# Fitting an antibody to a patch of aromatic rings, amides and charges

An exposed protein surface that mixes aromatic rings with amides and charged groups poses an awkward problem. A binder must cover the greasy parts while giving the polar groups a partner or leaving them in water. Here that surface belongs to a DUF5348 domain-containing protein from Paenibacillaceae, and the binder is an antibody Fv. All structures and outcomes below are computed predictions, with no affinity measurements behind them.

Target sequence: MLLLKLLSEPAHFKQAYEERWLIAVYKDSCLVEDGYPIEMFNSNTVKIAGTYYFVEECKFEGRLVIRQTSHSTIAQKTLA

Starting antibody: VH: QITLKESGPTLVKPTQTLTLTCTVSGFSLTSSLIHWIRQPPGKALEWLGVIQKSGRTDYNAAFMSRLTITKDNSKNQVVLTMNNMDPVDTATYYCARNQGPPPALYYWGQGTLVTVSS VL: DIQMTQSPSSLSASVGDRVTITCKASQDILGNLAWYQQKPGKAPKLLIYDASDRATGVPDRFSGSGYGTDFTFTISSLQPEDIATYFCQQYDTNPLTFGQGTKLEIK

Modelled complex:
């Protein structure tokens, strides 16, 4: 199961960082980074794959793969 | 080659408004963030605020009621205005450049001492 | 606001000594930490950013380490020109905040 979330506030970046979400970065509606976790983030920037991105200039979409257990009911939760 | 220089009055009376100008050279204000920081004599540095490449500002909440930062990209100037000055505002005022991420301050002006007294 | 607490507040050492200064943040700042040198009457000079990366032109004797809340700045072999005040600065969360400084003197 795949979770998708737009990261737009500090709590979102913190969660994605701690849970090792993979990030897509968009600048001017163009995809400029995809498939790496957050290395570091601060008040103005997010560091991904060695590159700092300004939060003000970019949109960040996080994704997380959630594994199912055998014989368990699938629970799906949207984090947005 | 890259320089920042603070200019303005060195003596201000209580209740007056301080206006300082940071004049930059060797880079464009459209590609840099400019911070204002002050240092009271013998004390720690205090961050006042930043003006973004876009012109949007972020202020320290402790000062935001009386602080304004503006810029003119074509004149290479960033202006700090602080209302209602008090003797506790006596400090050396710096402008500093963030070349880009991370927000480390590589370039500082020489600073200007502003004394607030009767 | 994130409080930055430095230790010690002052330090005397001899030329050639290893000098260590610590900085503690009141909350987790990851690696969002810089170290500055300030000589009397001068603007601060950036030495270290991202906790451990040396700024351009900074001698190898200056280093930094740490992550989270506890950070260390080291001068491996003190030189006479290193007389200054040293302070940390966090850039995790606005407002940006600075340590109170460590005044370094030569014996």
């Amino acid at each position: 199961m795949l979770l998708l979330k737009l990261l737009s506030e500090p709590a979102h970046f913190k969660q994605a960082y701690e849970e090792r979400w993979l990030i897509a970065v968009y600048k001017d509606s163009c995809l400029v980074e995809d498939g790496y976790p957050i290395e570091m983030f601060n008040s103005n920037t997010v560091k991904i794959a060695g590159t700092y991105y300004f939060v003000e200039e970019c949109k960040f979409e996080g994704r997380l793969v959630i594994r199912q257990t055998s014989h368990s009911t699938i629970a799906q939760k949207t984090l947005a | 080659q890259i320089t920042l220089k603070e200019s303005g009055p060195t003596l201000v009376k209580p209740t007056q408004t301080l206006t300082l100008t940071c004049t930059v050279s060797g880079f464009s204000l459209t590609s840099s963030l400019i911070h204002w920081i002050r240092q009271p004599p013998g004390k720690a540095l205090e961050w006042l605020g930043v003006i973004q490449k876009s012109g949007r500002t972020d202020y320290n909440a402790a000062f935001m009621s009386r602080l304004t930062i503006t810029k003119d990209n074509s004149k290479n100037q960033v202006v700090l205005t602080m209302n209602n000055m008090d003797p506790v505002d006596t400090a050396t005022y710096y402008c500093a450049r963030n070349q880009g991420p991370p927000p480390a301050l590589y370039y500082w002006g020489q600073g200007t001492l502003v004394t607030v007294s009767s | 606001d994130i409080q930055m607490t430095q230790s010690p507040s002052s330090l005397s050492a001899s030329v050639g000594d290893r000098v260590t200064i610590t900085c503690k943040a009141s909350q987790d700042i990851l690696g969002n930490l810089a170290w500055y040198q300030q000589k009397p009457g001068k603007a601060p000079k950036l030495l270290i950013y991202d906790a451990s990366d040396r700024a351009t032109g900074v001698p190898d004797r200056f280093s930094g380490s740490g992550y989270g809340t506890d950070f260390t700045f080291t001068i491996s072999s003190l030189q006479p020109e290193d007389i200054a005040t040293y302070f940390c600065q966090q850039y995790d969360t606005n407002p940006l905040t600075f340590g109170q400084g460590t005044k370094l003197e030569i014996k």

Numbering runs sequentially along each chain, not by an antibody scheme. Initially, the heavy chain meets target T45, Y52, F54, E56 and E57, while the light chain mainly covers target Y17 and M40 through S43. Each trial is compared with the parent sequence, the best design so far, and substitutions carry forward only when they improve on it.

## 1. What do heavy-chain R56H and light-chain Y91Q do?

The pair scores below the parent sequence. Heavy-chain R56 in CDR-H2 forms a salt bridge with target E56, and light-chain Y91 in CDR-L3 rests against target N42. Giving up the charge and the ring could weaken both contacts, but the variant cannot be modelled reliably enough to tell.

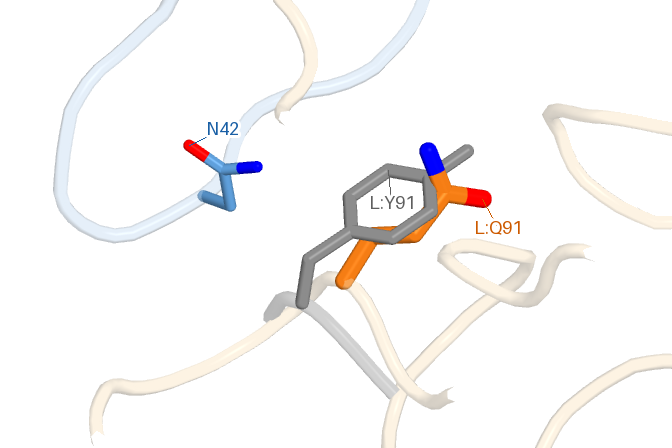
Light-chain Y91Q beside target N42, with the old side chain gray, the new one orange and the target blue. Throughout, dashed lines are the polar contacts of just the one model drawn; the text counts only contacts that most of the models share.

## 2. How do light-chain G31I and T93H fare?

They bring a large predicted loss. Light-chain G31 in CDR-L1 only grazes target M40, as T93 in CDR-L3 does target S43. Larger side chains may crowd these margins, though without a dependable structure the cause stays open.

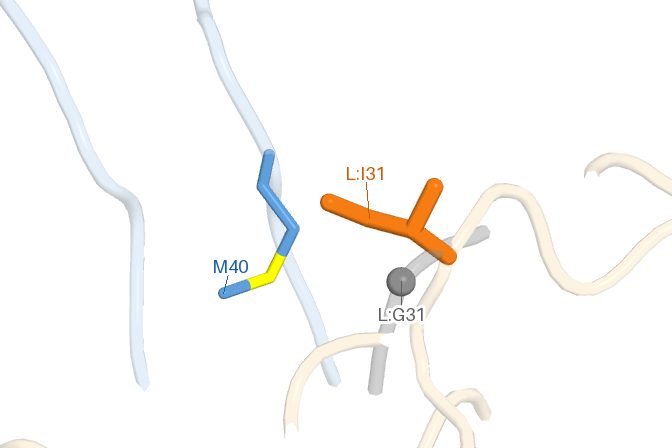
Light-chain G31I near target M40.

## 3. What happens with heavy-chain P102M?

This substitution is predicted to be advantageous and joins the parent sequence. Both proline and methionine at this CDR-H3 position lie against target Y52. Heavy-chain P103 and light-chain D50 now also press on that ring, while heavy-chain P101 leaves target T45. A more flexible residue may let the loop settle around the tyrosine.

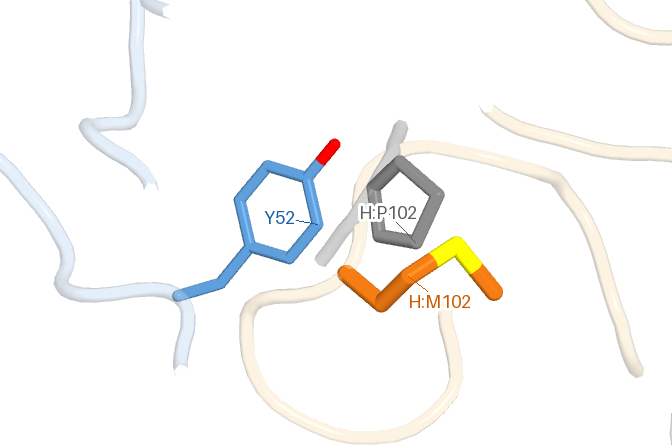
Heavy-chain P102M beside target Y52.

## 4. What follows from heavy-chain L33Y and K53L?

The pair outperforms the parent sequence in silico, and both are kept. In CDR-H1, Y33 retains leucine's contact with target F54, reaches target N44 and hydrogen-bonds to target E56.

In CDR-H2, L53 gives up lysine's salt bridge to target E57 but nestles against target F54, E56 and E57, its backbone bonding to E56. Heavy-chain R56 also loses its salt bridge. Closer packing and hydrogen bonding seem to outweigh the lost charge pairs.

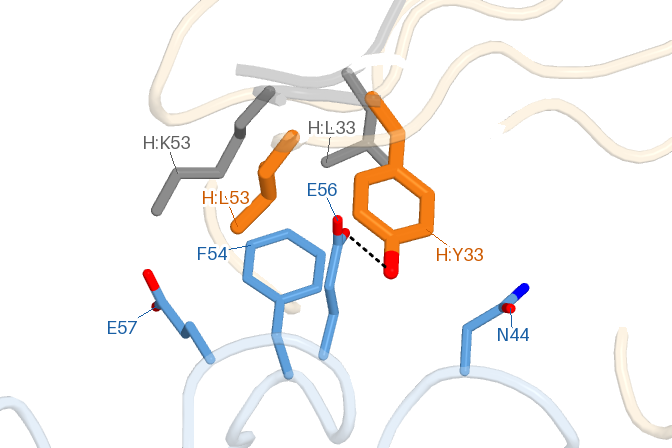
Heavy-chain K53L and L33Y with target N44, F54, E56 and E57.

## 5. How does heavy-chain Y33N compare?

It is predicted to be harmful. Asparagine scarcely reaches target F54 and loses tyrosine's contacts with target N44 and E56. The backbones of heavy-chain L53 and S54 also release E56, although heavy-chain Q52 moves against it. This single substitution suggests that polarity cannot replace tyrosine's ring and reach.

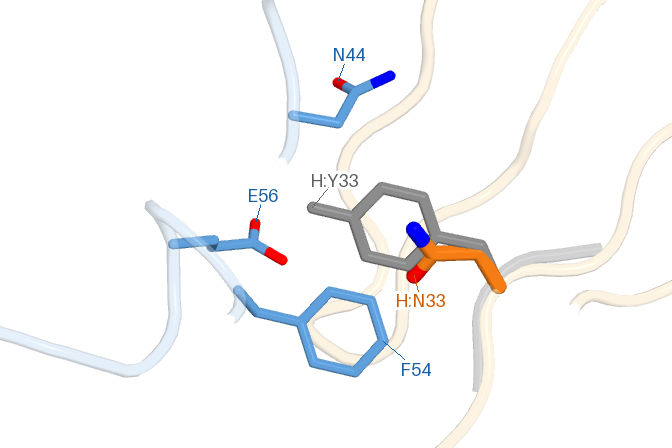
Heavy-chain Y33N with target N44, F54 and E56.

## 6. What about heavy-chain Y33L and L53H with light-chain D53G?

The variant scores far below the parent sequence. Heavy-chain L33 holds only target F54, and H53 trades contact with target E56 for a hydrogen bond to E57. In CDR-L2, glycine removes light-chain D53's salt bridge to target K47. Heavy-chain R56 pairs with target E56 again, apparently too little to offset losses on both chains.

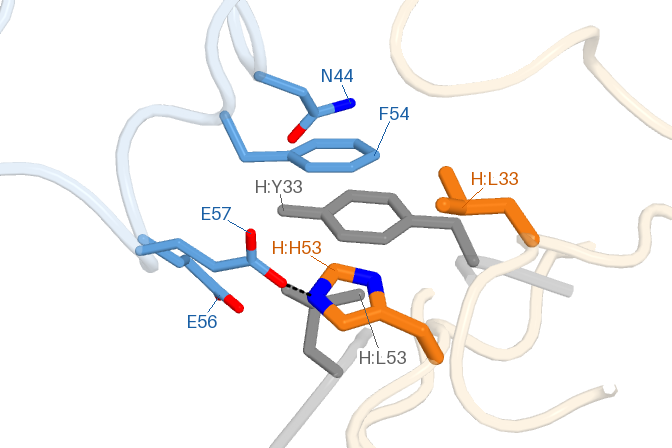
Heavy-chain L53H and Y33L with target N44, F54, E56 and E57.

## 7. What do heavy-chain Q52K and R56K do alongside light-chain L96Y?

Together they give a predicted gain, and all three carry forward. Light-chain Y96 in CDR-L3 hydrogen-bonds to target N44, where leucine made no lasting contact. Neither CDR-H2 lysine engages the target much, like the residues they replace.

Heavy-chain D58 also bonds to target N44, and the light-chain Y91 backbone to target N42, while light-chain N32 and D92 lose bonds to target N42 and S43 respectively. Better pairing of the N44 amide is plausible, but no substitution is isolated.

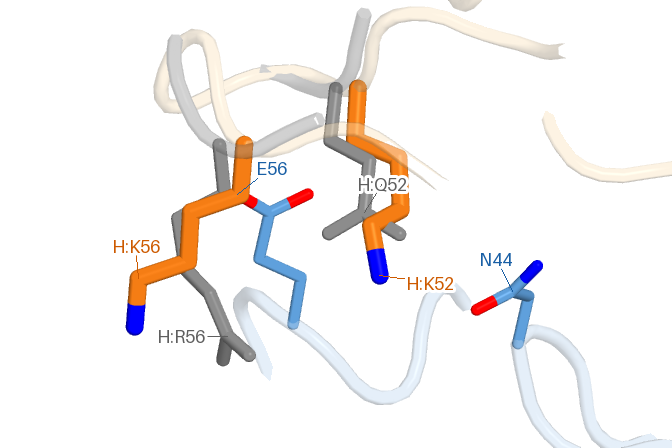
Heavy-chain Q52K and R56K near target N44 and E56.

## 8. What is the effect of heavy-chain M102Y?

It underperforms in silico. Tyrosine sits against target Y52 just as methionine does, so the contacts do not explain the drop. A slender, flexible side chain may fit here better than a rigid ring.

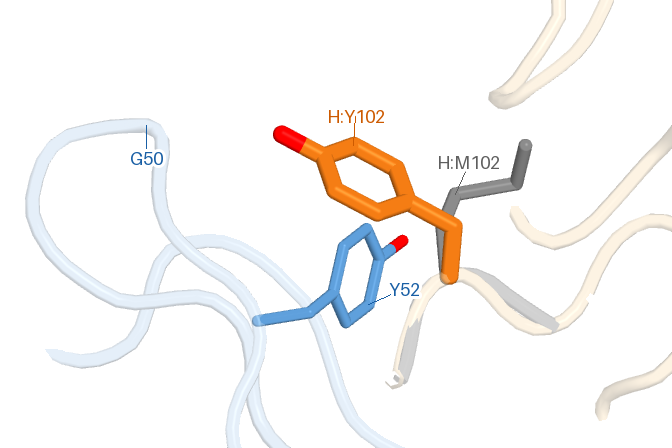
Heavy-chain M102Y with target G50 and Y52.

## 9. How does heavy-chain S54T fare?

It is predicted to be tolerated, without a gain, so serine stays. This CDR-H2 residue bonds to target E56 through backbone and side chain in either form. Threonine adds packing against E56, and heavy-chain K52 bonds to target N44, to no evident benefit.

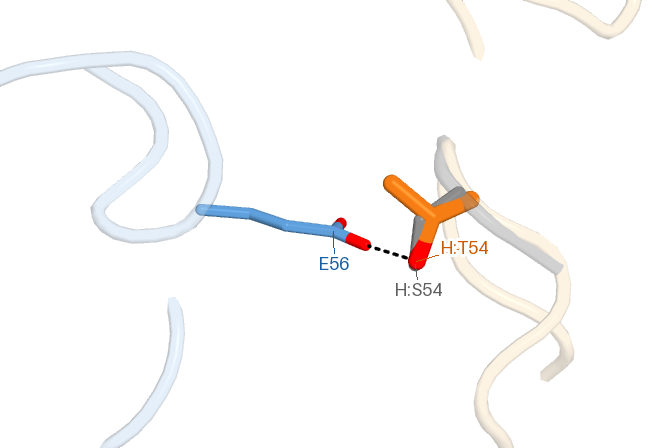
Heavy-chain S54T beside target E56.

## 10. What happens with heavy-chain Y33G and light-chain L30D?

The combination is predicted to be damaging. Glycine forfeits everything heavy-chain Y33 touched. In CDR-L1, light-chain L30 covers target Y17, M40 and F41, whereas aspartate bonds to Y17 and keeps M40 but loses F41. Both the missing ring and a charge on this greasy patch could contribute.

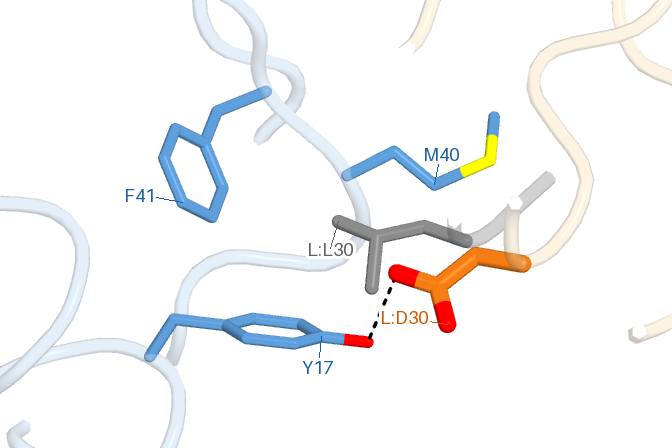
Light-chain L30D with target Y17, M40 and F41.

## 11. What comes of heavy-chain P101H and P103V?

A large predicted loss results. Yet in CDR-H3, H101 keeps proline's contacts with target Y52, Y53 and F54 and bonds to E57, while V103 keeps target Y52 and adds T45. These contacts do not account for the outcome. Removing both prolines may make the loop's bound shape costlier to adopt.

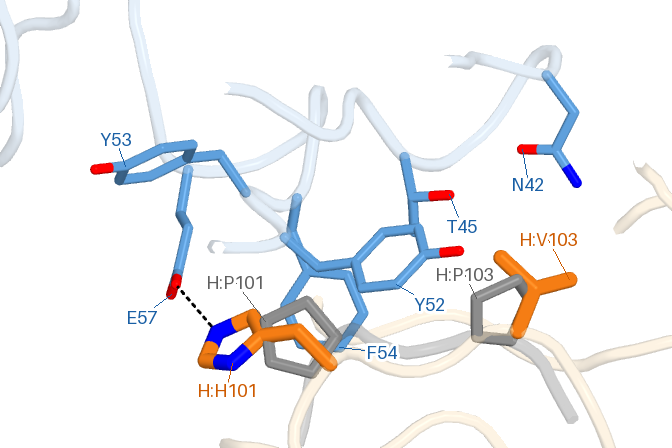
Heavy-chain P101H and P103V with target N42, T45, Y52, Y53, F54 and E57.

## 12. How does heavy-chain S54G compare?

It scores level with the parent sequence, which is retained. Glycine loses serine's side-chain hydrogen bond to target E56 but preserves the backbone one. Taken with the threonine result, this suggests that the hydroxyl is dispensable.

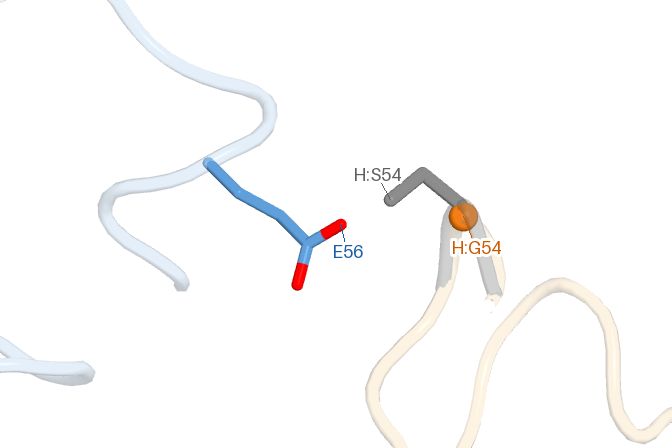
Heavy-chain S54G beside target E56.

## 13. What do heavy-chain D58Y and light-chain D92Y do?

The pair is predicted to be harmless but no better, and is not kept. In CDR-H2, heavy-chain Y58 drops aspartate's bond to target N44. In CDR-L3, light-chain Y92 turns glancing contacts with target F41 and N42 into packing and gains a backbone bond to S43. The effects may cancel.

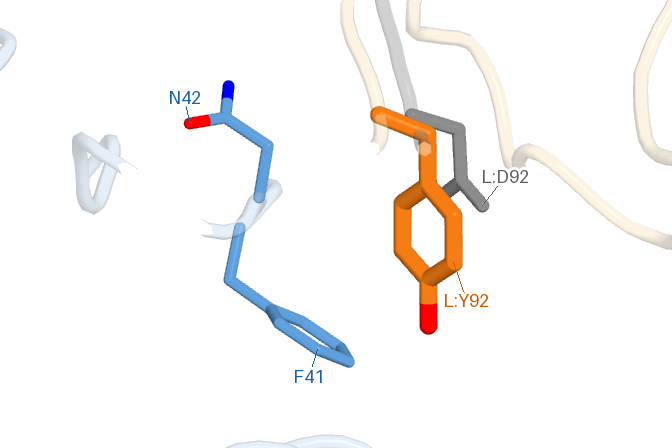
Light-chain D92Y with target F41 and N42.

## 14. What about heavy-chain P101G with light-chain L30I?

The prediction is essentially unchanged, and the parent sequence stands. Isoleucine covers target Y17, M40 and F41 as leucine does. Heavy-chain G101 exchanges proline's packing against target Y52, Y53 and F54 for a backbone bond to T45, which may compensate.

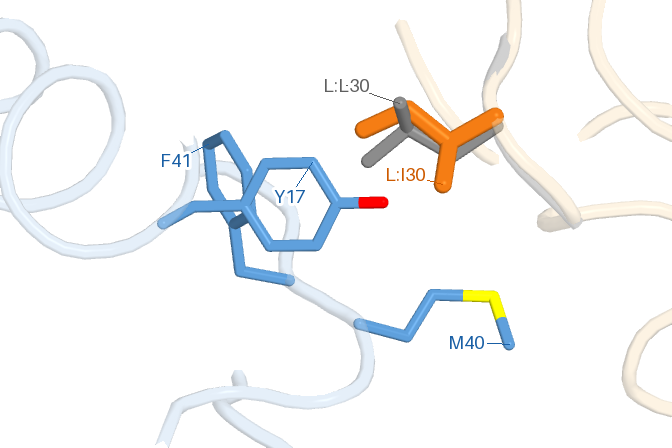
Light-chain L30I with target Y17, M40 and F41.

## 15. How do heavy-chain Y33R and light-chain L30I fare?

They are predicted to be severely damaging. Arginine still touches target F54 but loses tyrosine's hold on N44 and E56, and the heavy-chain S54 backbone releases E56 too. Light-chain I30 keeps its contacts and was tolerated in the previous pairing, making Y33R the likelier cause.

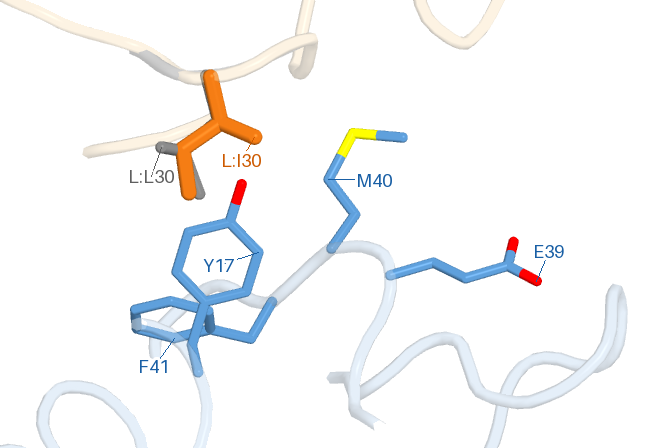
Light-chain L30I with target Y17, E39, M40 and F41.

## 16. What follows from heavy-chain N98D and M102P with light-chain L30M?

This variant underperforms by a wide margin in silico. In CDR-H3, D98 loses a faint contact with target F54, and P102 still meets target Y52, but P101 slips off target Y53. Light-chain M30 covers leucine's patch, while its neighbour N32 loses target M40. Undoing the favorable P102M probably contributes, though its share is unknown.

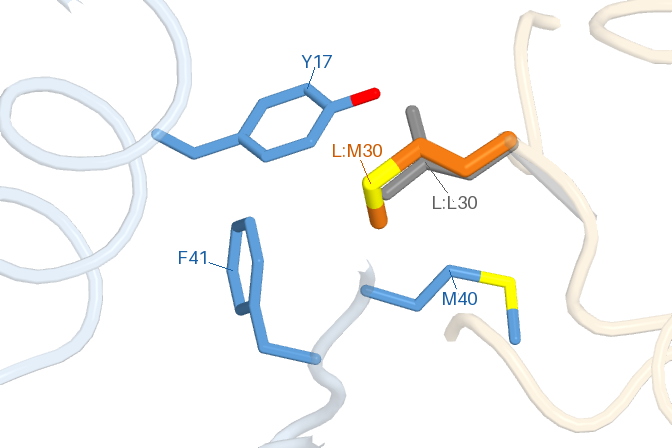
Light-chain L30M with target Y17, M40 and F41.

## 17. What is the effect of light-chain D50I, D92L and Y96Q?

The trio scores below the parent sequence. In CDR-L2, D50 touches target M40, hydrogen-bonds to Y52 and forms a salt bridge with K47. Isoleucine keeps only M40, and light-chain D53 loses K47 as well. Light-chain Q96 lacks tyrosine's bond to target N44. New contacts from light-chain L92 to target N42 and S43 apparently cannot repay these polar losses.

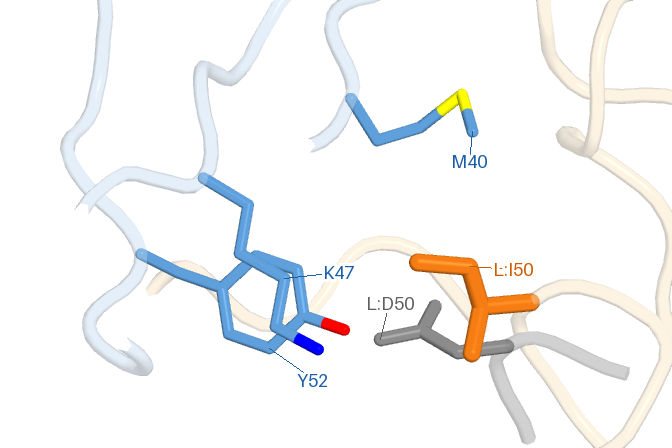
Light-chain D50I with target M40, K47 and Y52.

## 18. What happens with heavy-chain K52L and A104D plus light-chain L30M?

The result is a predicted loss. Heavy-chain L52 presses closer than lysine to target N44 and E56, but heavy-chain D58 loses its bond to N44, and Y33 switches its bond from E56 to the N44 backbone. CDR-H3 position 104 stays clear of the target. With light-chain M30, N32 again loses target M40. Disturbance on either chain could be responsible.

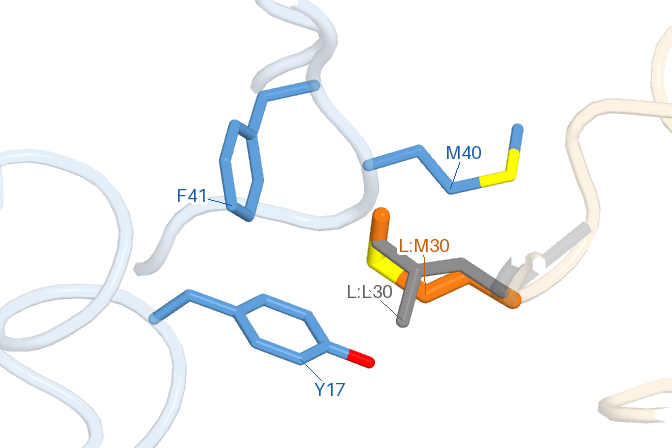
Light-chain L30M beside target Y17, M40 and F41.

## What this target wants from a binder

The best design comes from trial 7. It carries heavy-chain L33Y, Q52K, K53L, R56K and P102M with light-chain L96Y, scores far above the start, and has a confidently predicted interface.

Final antibody: VH: QITLKESGPTLVKPTQTLTLTCTVSGFSLTSSYIHWIRQPPGKALEWLGVIKLSGKTDYNAAFMSRLTITKDNSKNQVVLTMNNMDPVDTATYYCARNQGPMPALYYWGQGTLVTVSS VL: DIQMTQSPSSLSASVGDRVTITCKASQDILGNLAWYQQKPGKAPKLLIYDASDRATGVPDRFSGSGYGTDFTFTISSLQPEDIATYFCQQYDTNPYTFGQGTKLEIK

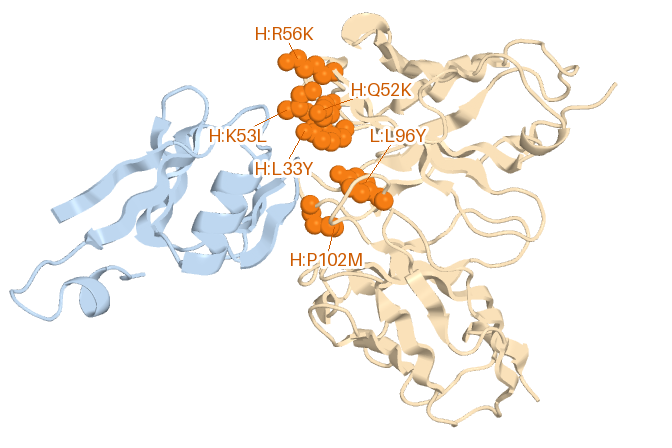
The final complex, with the target pale blue, the binder pale orange and side chains that differ from the start as orange spheres.

On the heavy chain, the predictions favor tyrosine at position 33, where it covers target F54 and N44 and bonds to E56. Every variant replacing it falls behind. They also favor methionine over proline or tyrosine at heavy-chain 102, against target Y52. Single substitutions support both preferences. Leucine at heavy-chain 53 appears to suit target F54 and the adjacent glutamates, while heavy-chain 54 accepts serine, threonine or glycine, each keeping the backbone bond to target E56.

The light-chain evidence comes from combinations and is less certain. It favors leucine or isoleucine at position 30 for target Y17, M40 and F41, aspartates at 50 and 53 for target K47, and tyrosine at 96 for target N44.

The predictions argue against placing a charge on the greasy CDR-L1 patch, removing the acidic partners of target K47, enlarging light-chain 31 and 93 together, or replacing heavy-chain P101 and P103 at once. Extra contacts alone do not guarantee a predicted gain. The favored design covers the target's aromatic rings while keeping partners for the polar groups beside them.